Substitutions in a minibinder against a cyanobacterial RNA-binding protein

The binder covered a largely helical surface of an RNA-binding protein from Cyanophyceae, where leucine, isoleucine and methionine side chains lay beside polar and charged residues. The 81-residue binder met this surface with its second and third helices and its C-terminal loop. All structures and changes in binding described here were computed from modelled interfaces, not measured.

Target sequence: MKSQLSSGKEWLEQLLTLMGVAAEVKTEGFETVTADSDFNWLSISVNDLTETQKQQLIGNKGESIDAIQYLTNTILNLDADPEVQSSFIVELDGYRVQRNQELATLTQDAIAQVQSTGEEVAIPGLSSAERKQIHSLLESTAGLSSESRGQEPNRQLVILPQ

Starting binder, the first running best: NEEIEELMKKVRKEFDKLMEKIKKKKNSEKAKKLEALAKLLEKVFDKVYKVIDDDEDDDDIIEIFKALLKILKLIPIFAEQ

A model of the two together, with the target as the first chain:
């Protein structure tokens, strides 16, 4: 039986190859990280990529790698049985690790500001997935709530006191 | 939804560009890869139409079309190497 992780690896490798960017997708290095057990990590190997190809695959503010990730999730979950649903993270060249550190900083700064002033704080420049991630974290955090406001591309996550 | 209709028009335009490249490179190894990619993307189109018939909200449909458009725009960049 083929796993969702194996299916995601194969689909992403097929997509990249057909686009003219032959790159291996690795899964093993991220499966040992226990901090996020609900996600399947697909890491695009940088071994055969030029710097230009890496930048193009990531795109401005991650728009390209986010699109690839979204499409991967769409294809694999709509083809899968309803009981086999997965969330995939597509990583390249440490982009996701660095982005997670930036998000952690933005979130902590916003929390501190709300706690200090009692007034709401907006975080701009987040993807839809990033807003969902932070929203879920804050719903389990006492004394704070969040909601998304506005329209793309200017949609913001607003953190506010309960 | 006007945003969905605009995105669909943009996606069709970029897909038509891909199909034109396939016609120009007939019987080549590149044409075979582009045909396979077009077939893969057609599966995505079929899934999007199923999503439109379901209770999926407009935001998810918009994100699917945005992702498709971005990928279609990446293909010629890599193909020109």
């Amino acid at each position: 039986m083929k796993s969702q992780l194996s299916s995601g690896k194969e689909w992403l490798e097929q997509l990249l190859t057909l686009m003219g960017v032959a790159a291996e997708v690795k899964t093993e290095g991220f499966e040992t990280v226990t901090a996020d057990s609900d996600f399947n990590w697909l890491s695009i190997s940088v071994n055969d990529l030029t710097e230009t190809q890496k930048q193009q695959l990531i795109g401005n503010k991650g728009e390209s790698i986010d699109a690839i990730q979204y499409l991967t999730n769409t294809i694999l979950n709509l083809d899968a049985d309803p009981e086999v649903q997965s969330s995939f993270i597509v990583e390249l060249d440490g982009y996701r690790v660095q982005r997670n550190q930036e998000l952690a900083t933005l979130t902590q700064d916003a929390i501190a500001q709300v706690q200090s002033t009692g007034e709401e704080v907006a975080i701009p420049g987040l993807s839809s997935a990033e807003r969902k991630q932070i929203h879920s974290l804050l719903e389990s955090t006492a004394g704070l709530s969040s909601e998304s406001r506005g329209q793309e591309p200017n949609r913001q996550l607003v953190i506010l006191p309960q | 939804n006007e945003e969905i209709e605009e995105l669909m028009k943009k996606v069709r335009k970029e897909f038509d560009k891909l199909m034109e490249k396939i016609k120009k490179k007939k019987n080549s190894e590149k044409a075979k890869k582009l045909e396979a990619l077009a077939k893969l993307l057609e599966k995505v189109f079929d899934k999007v139409y199923k999503v439109i018939d379901d209770d999926e909200d407009d935001d998810d449909i918009i994100e699917i079309f945005k992702a498709l458009l971005k990928i279609l725009k990446l293909i010629p960049i890599f193909a020109e190497q």

1. For K43R/I75L, the predicted binding outlook was strongly negative. Neither lysine nor arginine at binder position 43, in helix 2, held a steady contact, and loop residue 75 only grazed target Met19 in either form. Binder Leu74 and Ile77 lost target Ser64 and Gln56, but such modest changes did not explain so large a decline.

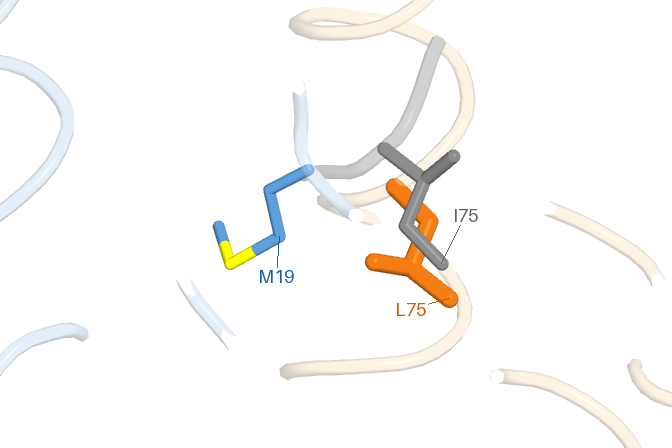
I75L beside target Met19, with the old side chain gray, the new one orange and target residues blue. Only one of the repeated predictions is pictured each time, with dashes for its possible hydrogen bonds; a bond that most other predictions lack is treated as absent in the text.

2. Our model suggested that N27D/A67S had little effect on recognition of the target. Binder loop residue 27 stayed out of the interface, while serine at 67, in helix 3, rested against target Ala67 as alanine had. The small hydroxyl was apparently accommodated, but the mutant was not retained.

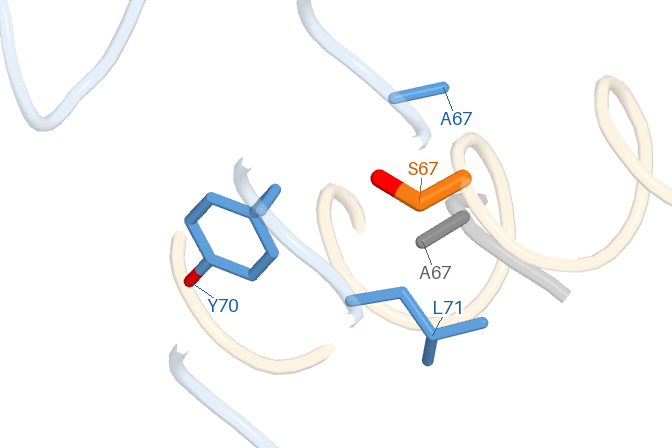
A67S with target Ala67, Tyr70 and Leu71.

3. Swapped into the running best, E63A/K66Y/I75K was predicted to impair binding. In helix 3, binder Ala63 still touched target Tyr70 and removed a charge near target Glu152, which the new Tyr66 contacted. However, binder Lys75 lost the light contact with target Met19, and binder Phe78 left target Gln53 and Gln56. A loosened C-terminal loop may have outweighed the gains.

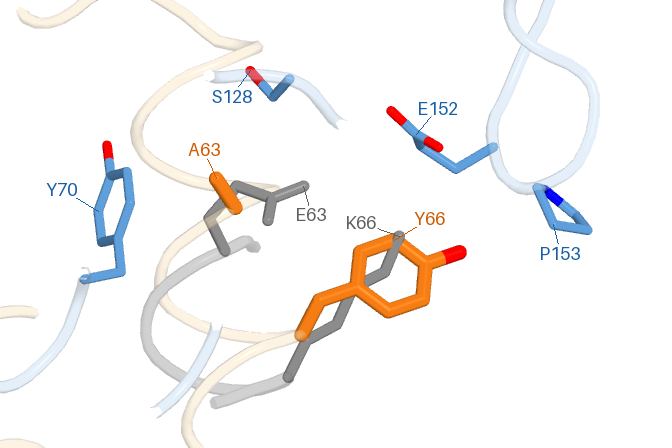
E63A/K66Y with target Tyr70, Ser128, Glu152 and Pro153.

4. The binder with L37Q/L68G/F78N was predicted to fall far short of the running best, and could not be placed reliably. Binder Leu37 had covered target Leu18 and Met19, Leu68 had met target Leu71, and Phe78 had lain across a patch including target Met19, Val21 and Leu57. Two amides and a helix-weakening glycine probably removed too much hydrophobic contact.

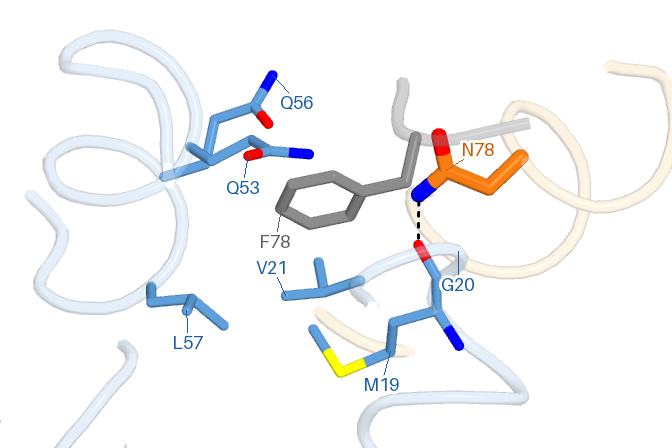
F78N with target Met19, Gly20, Val21, Gln53, Gln56 and Leu57.

5. V51I/I75Y/F78N had a very poor predicted outlook, again without a dependable pose. It enlarged binder Val51, which had touched target Leu78 from helix 2, put a bulky ring where Ile75 had grazed target Met19, and removed the ring of binder Phe78. Their separate effects could not be resolved.

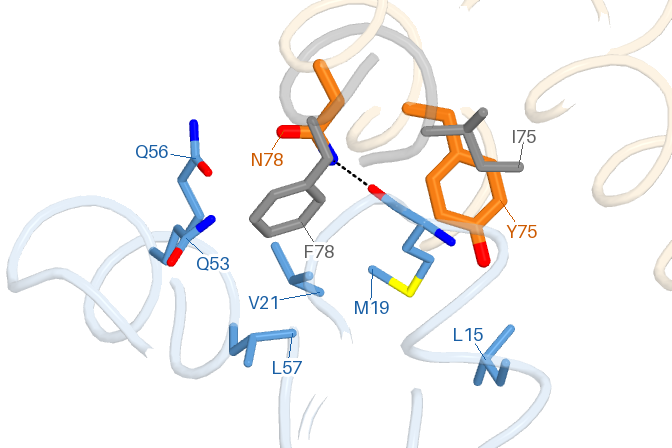
F78N/I75Y with target Leu15, Met19, Val21, Gln53, Gln56 and Leu57.

6. The model indicated that L74N/I75Y/F78N severely hindered recognition, leaving the pose uncertain. Besides repeating the loop substitutions, it placed an amide where binder Leu74 had lain against target Met19 and Ser64. F78N was common to all three unplaced mutants and thus suspect, but was never tested alone.

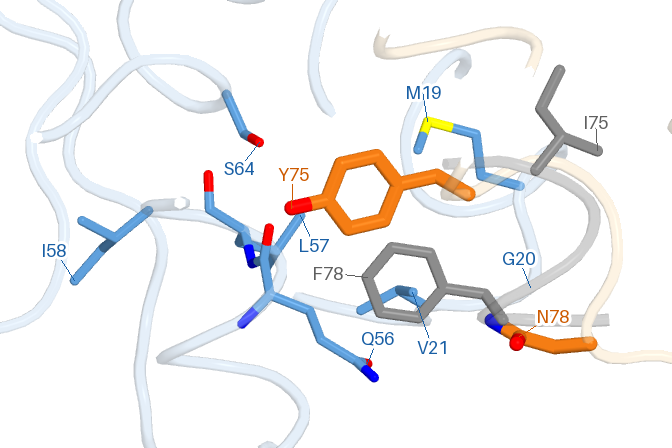
F78N/I75Y laid onto the earlier design's pose, with target Met19, Gly20, Val21, Gln56, Leu57, Ile58 and Ser64.

7. Introduced into the running best, E3Y/K43R/K70I boosted predicted binding and was carried forward. Binder Tyr3, in helix 1, reached target Glu152 and Pro153, whereas Arg43 had no steady partner. In helix 3, binder Ile70 gave up lysine's salt bridge to target Glu63 but kept its packing against target Glu63, Ser64 and Ala67. Binder Asp59 also paired with target Arg155. The added contacts plausibly offset the lost bridge.

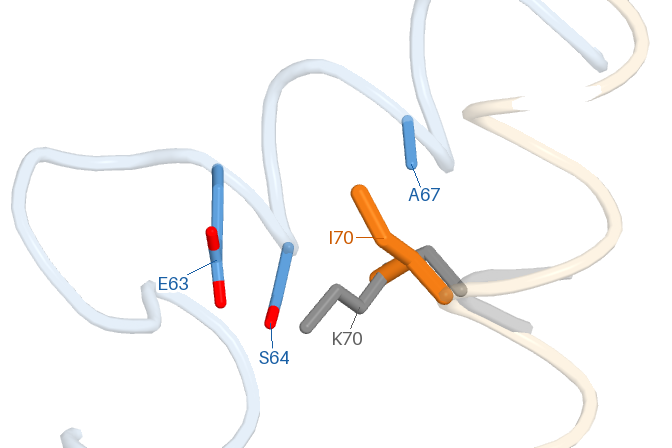
K70I with target Glu63, Ser64 and Ala67.

8. The binder with D60E/I62N/F78A roughly matched the running best in predicted binding, and was not kept. In helix 3, binder Glu60 lost aspartate's hydrogen bond to target Tyr70, while Asn62 preserved contact with target Glu152. Binder Ala78 abandoned the phenylalanine's whole patch. The pose shifted, bringing binder Leu34, Leu37 and Leu40 onto target Leu18, Trp11 and Ile75, respectively, which perhaps compensated. The ring was therefore dispensable in this background.

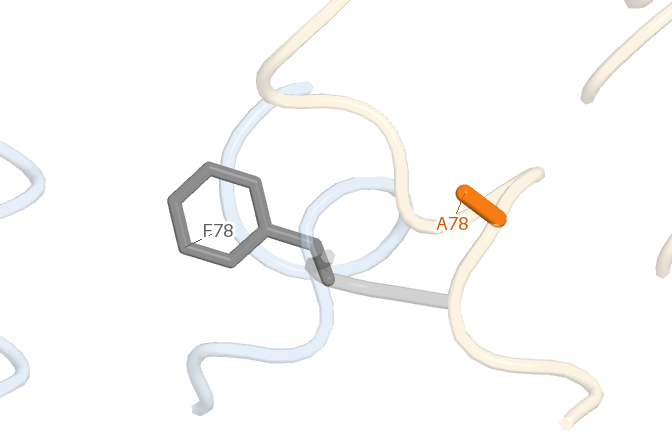
F78A, with the old binder laid onto the new pose and no target residue near enough to draw.

9. The computed outlook for K33E/L74M/I75L was positive, and this mutant became the running best. Binder Glu33, in helix 2, and Leu75 both settled against target Leu18. Where binder Leu74 had touched only target Met19, the longer, flexible methionine also reached Leu57 and Ser64. Fuller hydrophobic coverage probably helped, despite a lost salt bridge between binder Lys47 and target Asp79. I75L had also featured in the first mutant, so its value may depend on context.

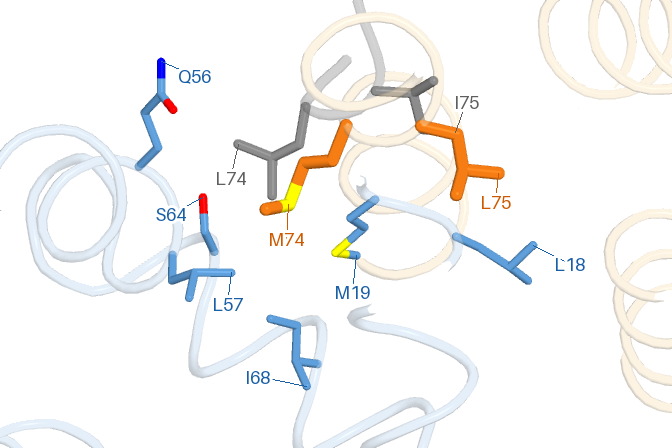
L74M/I75L with target Leu18, Met19, Gln56, Leu57, Ser64 and Ile68.

10. According to the model, D60Y/F78W/A79K left recognition essentially unchanged, so the running best stood. Binder Tyr60 exchanged a salt bridge with target Lys132 for packing against target Tyr70. Binder Trp78 and Lys79 lost their predecessors' contacts around target Met19, which binder Pro76 now touched. The loop again seemed able to rearrange at little cost.

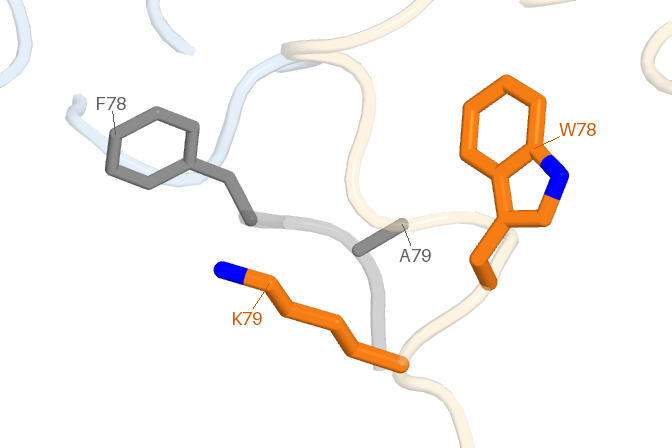
F78W/A79K, with the old binder laid onto the new pose and no target residue within drawing range.

11. Placed in the running best, R43L/E63V sharply impaired predicted binding. Binder Leu43 kept contact with target Leu78 but could not replace the salt bridge that arginine had by then formed with target Asp79. Binder Val63 kept target Tyr70 but lost Ser128. Both polar sites apparently suited the longer, charged side chains, although either substitution could have dominated.

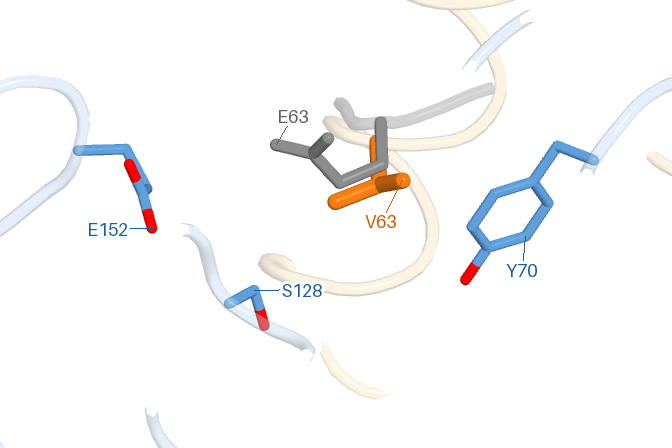
E63V with target Tyr70, Ser128 and Glu152.

12. The binder with E33S/K47H/D59Q was expected to bind less well than the running best. Binder Ser33 still touched target Leu18, and His47 sat more closely against target Leu78. Binder Gln59 replaced an unfavorable approach to target Glu152 with a hydrogen bond, but forfeited aspartate's salt bridges to target Arg131 and Arg155, probably the greater loss.

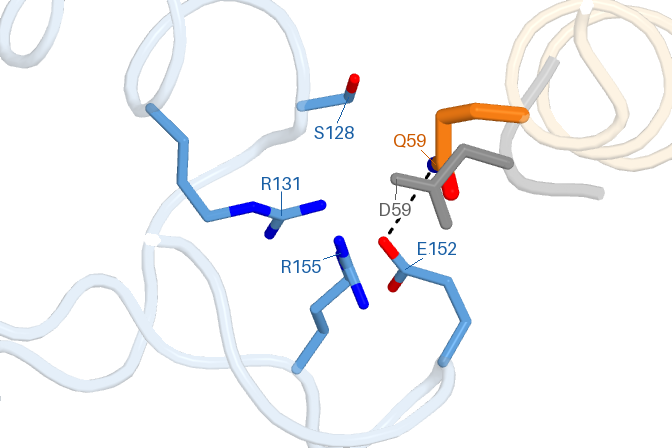
D59Q with target Ser128, Arg131, Glu152 and Arg155.

13. A67S/L68I had a favorable predicted outlook and was adopted. Binder Ser67 stayed against target Ala67, and Ile68 only brushed target Leu71, as leucine had. These unchanged contacts did not explain the gain. A67S had earlier appeared in a neutral mutant, but in a different background, so neither substitution could be credited alone.

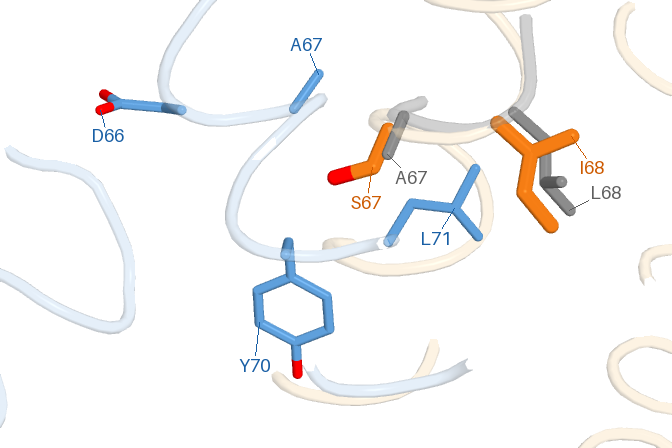
A67S/L68I with target Asp66, Ala67, Tyr70 and Leu71.

14. Our model suggested that S67Y/M74I hindered recognition. Binder Tyr67 extended from target Ala67 to Asp66 and Tyr70, while the shorter, branched Ile74 kept target Met19 but lost Leu57 and Ser64. The lost reach, or crowding by the ring between the helices, may have been responsible.

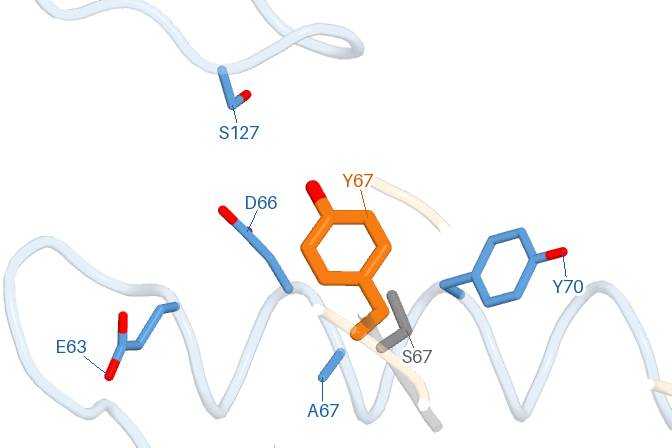
S67Y with target Glu63, Asp66, Ala67, Tyr70 and Ser127.

15. Swapped into the running best, I71V/P76I/E80Q scarcely altered predicted binding and was not retained. Binder Val71, in helix 3, kept target Leu71 but no longer reached target Met19, Ala67 or Ile68; loop positions 76 and 80 had no steady contacts before or after. Why the reduced packing cost so little was unclear.

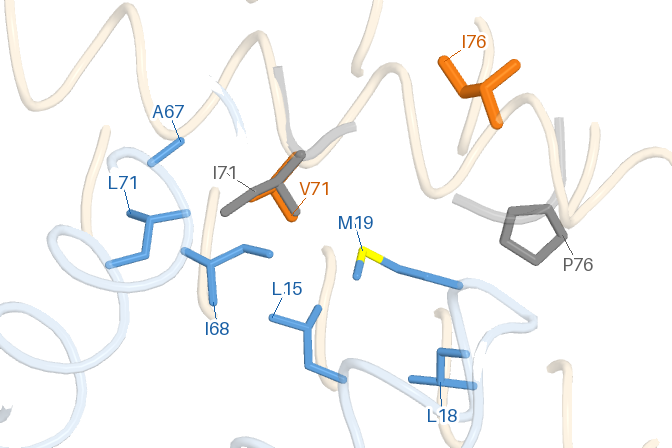
I71V/P76I with target Leu15, Leu18, Met19, Ala67, Ile68 and Leu71.

Mutant 13 was thus the overall best, carrying E3Y/K33E/K43R/A67S/L68I/K70I/L74M/I75L. It had a confidently modelled interface and was predicted to bind far better than the starting design.

Final binder: NEYIEELMKKVRKEFDKLMEKIKKKKNSEKAKELEALAKLLERVFDKVYKVIDDDEDDDDIIEIFKSILIILKMLPIFAEQ

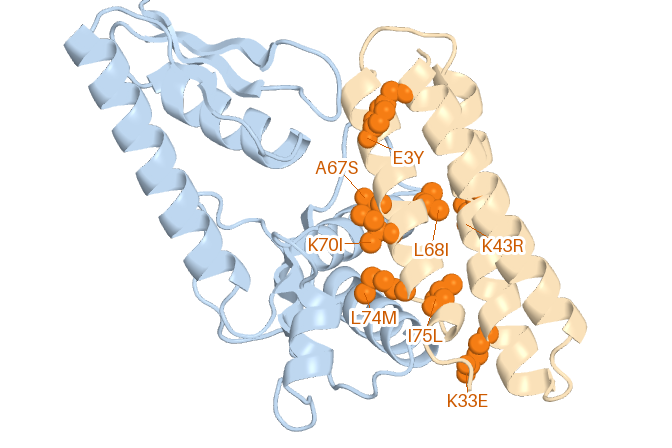
The final complex, with the target pale blue, the binder pale orange and side chains differing from the start as orange spheres.

The predictions favored a hydrophobic center with complementary charges at its edges, although every substitution was tested in combination. Aliphatic binder residues at 34, 37, 40, 41, 44, 64, 71 and 75 covered target Trp11, Leu18, Met19 and the helical face around Leu71. Position 74 suited a long, flexible methionine, 70 accepted isoleucine, and 67 suited a small residue facing target Ala67. At the edges, the model favored binder Arg43 opposite target Asp79, Asp59 opposite target Arg131 and Arg155, and Glu63 beside target Tyr70 and Ser128. Binder positions 60 and 78 were more tolerant, and Phe78 held no steady contact in the final model. The predictions argued against neutralizing binder residues 43, 59 and 63, pairing a bulky 67 with a shorter 74, or replacing several hydrophobic interface residues with polar ones at once.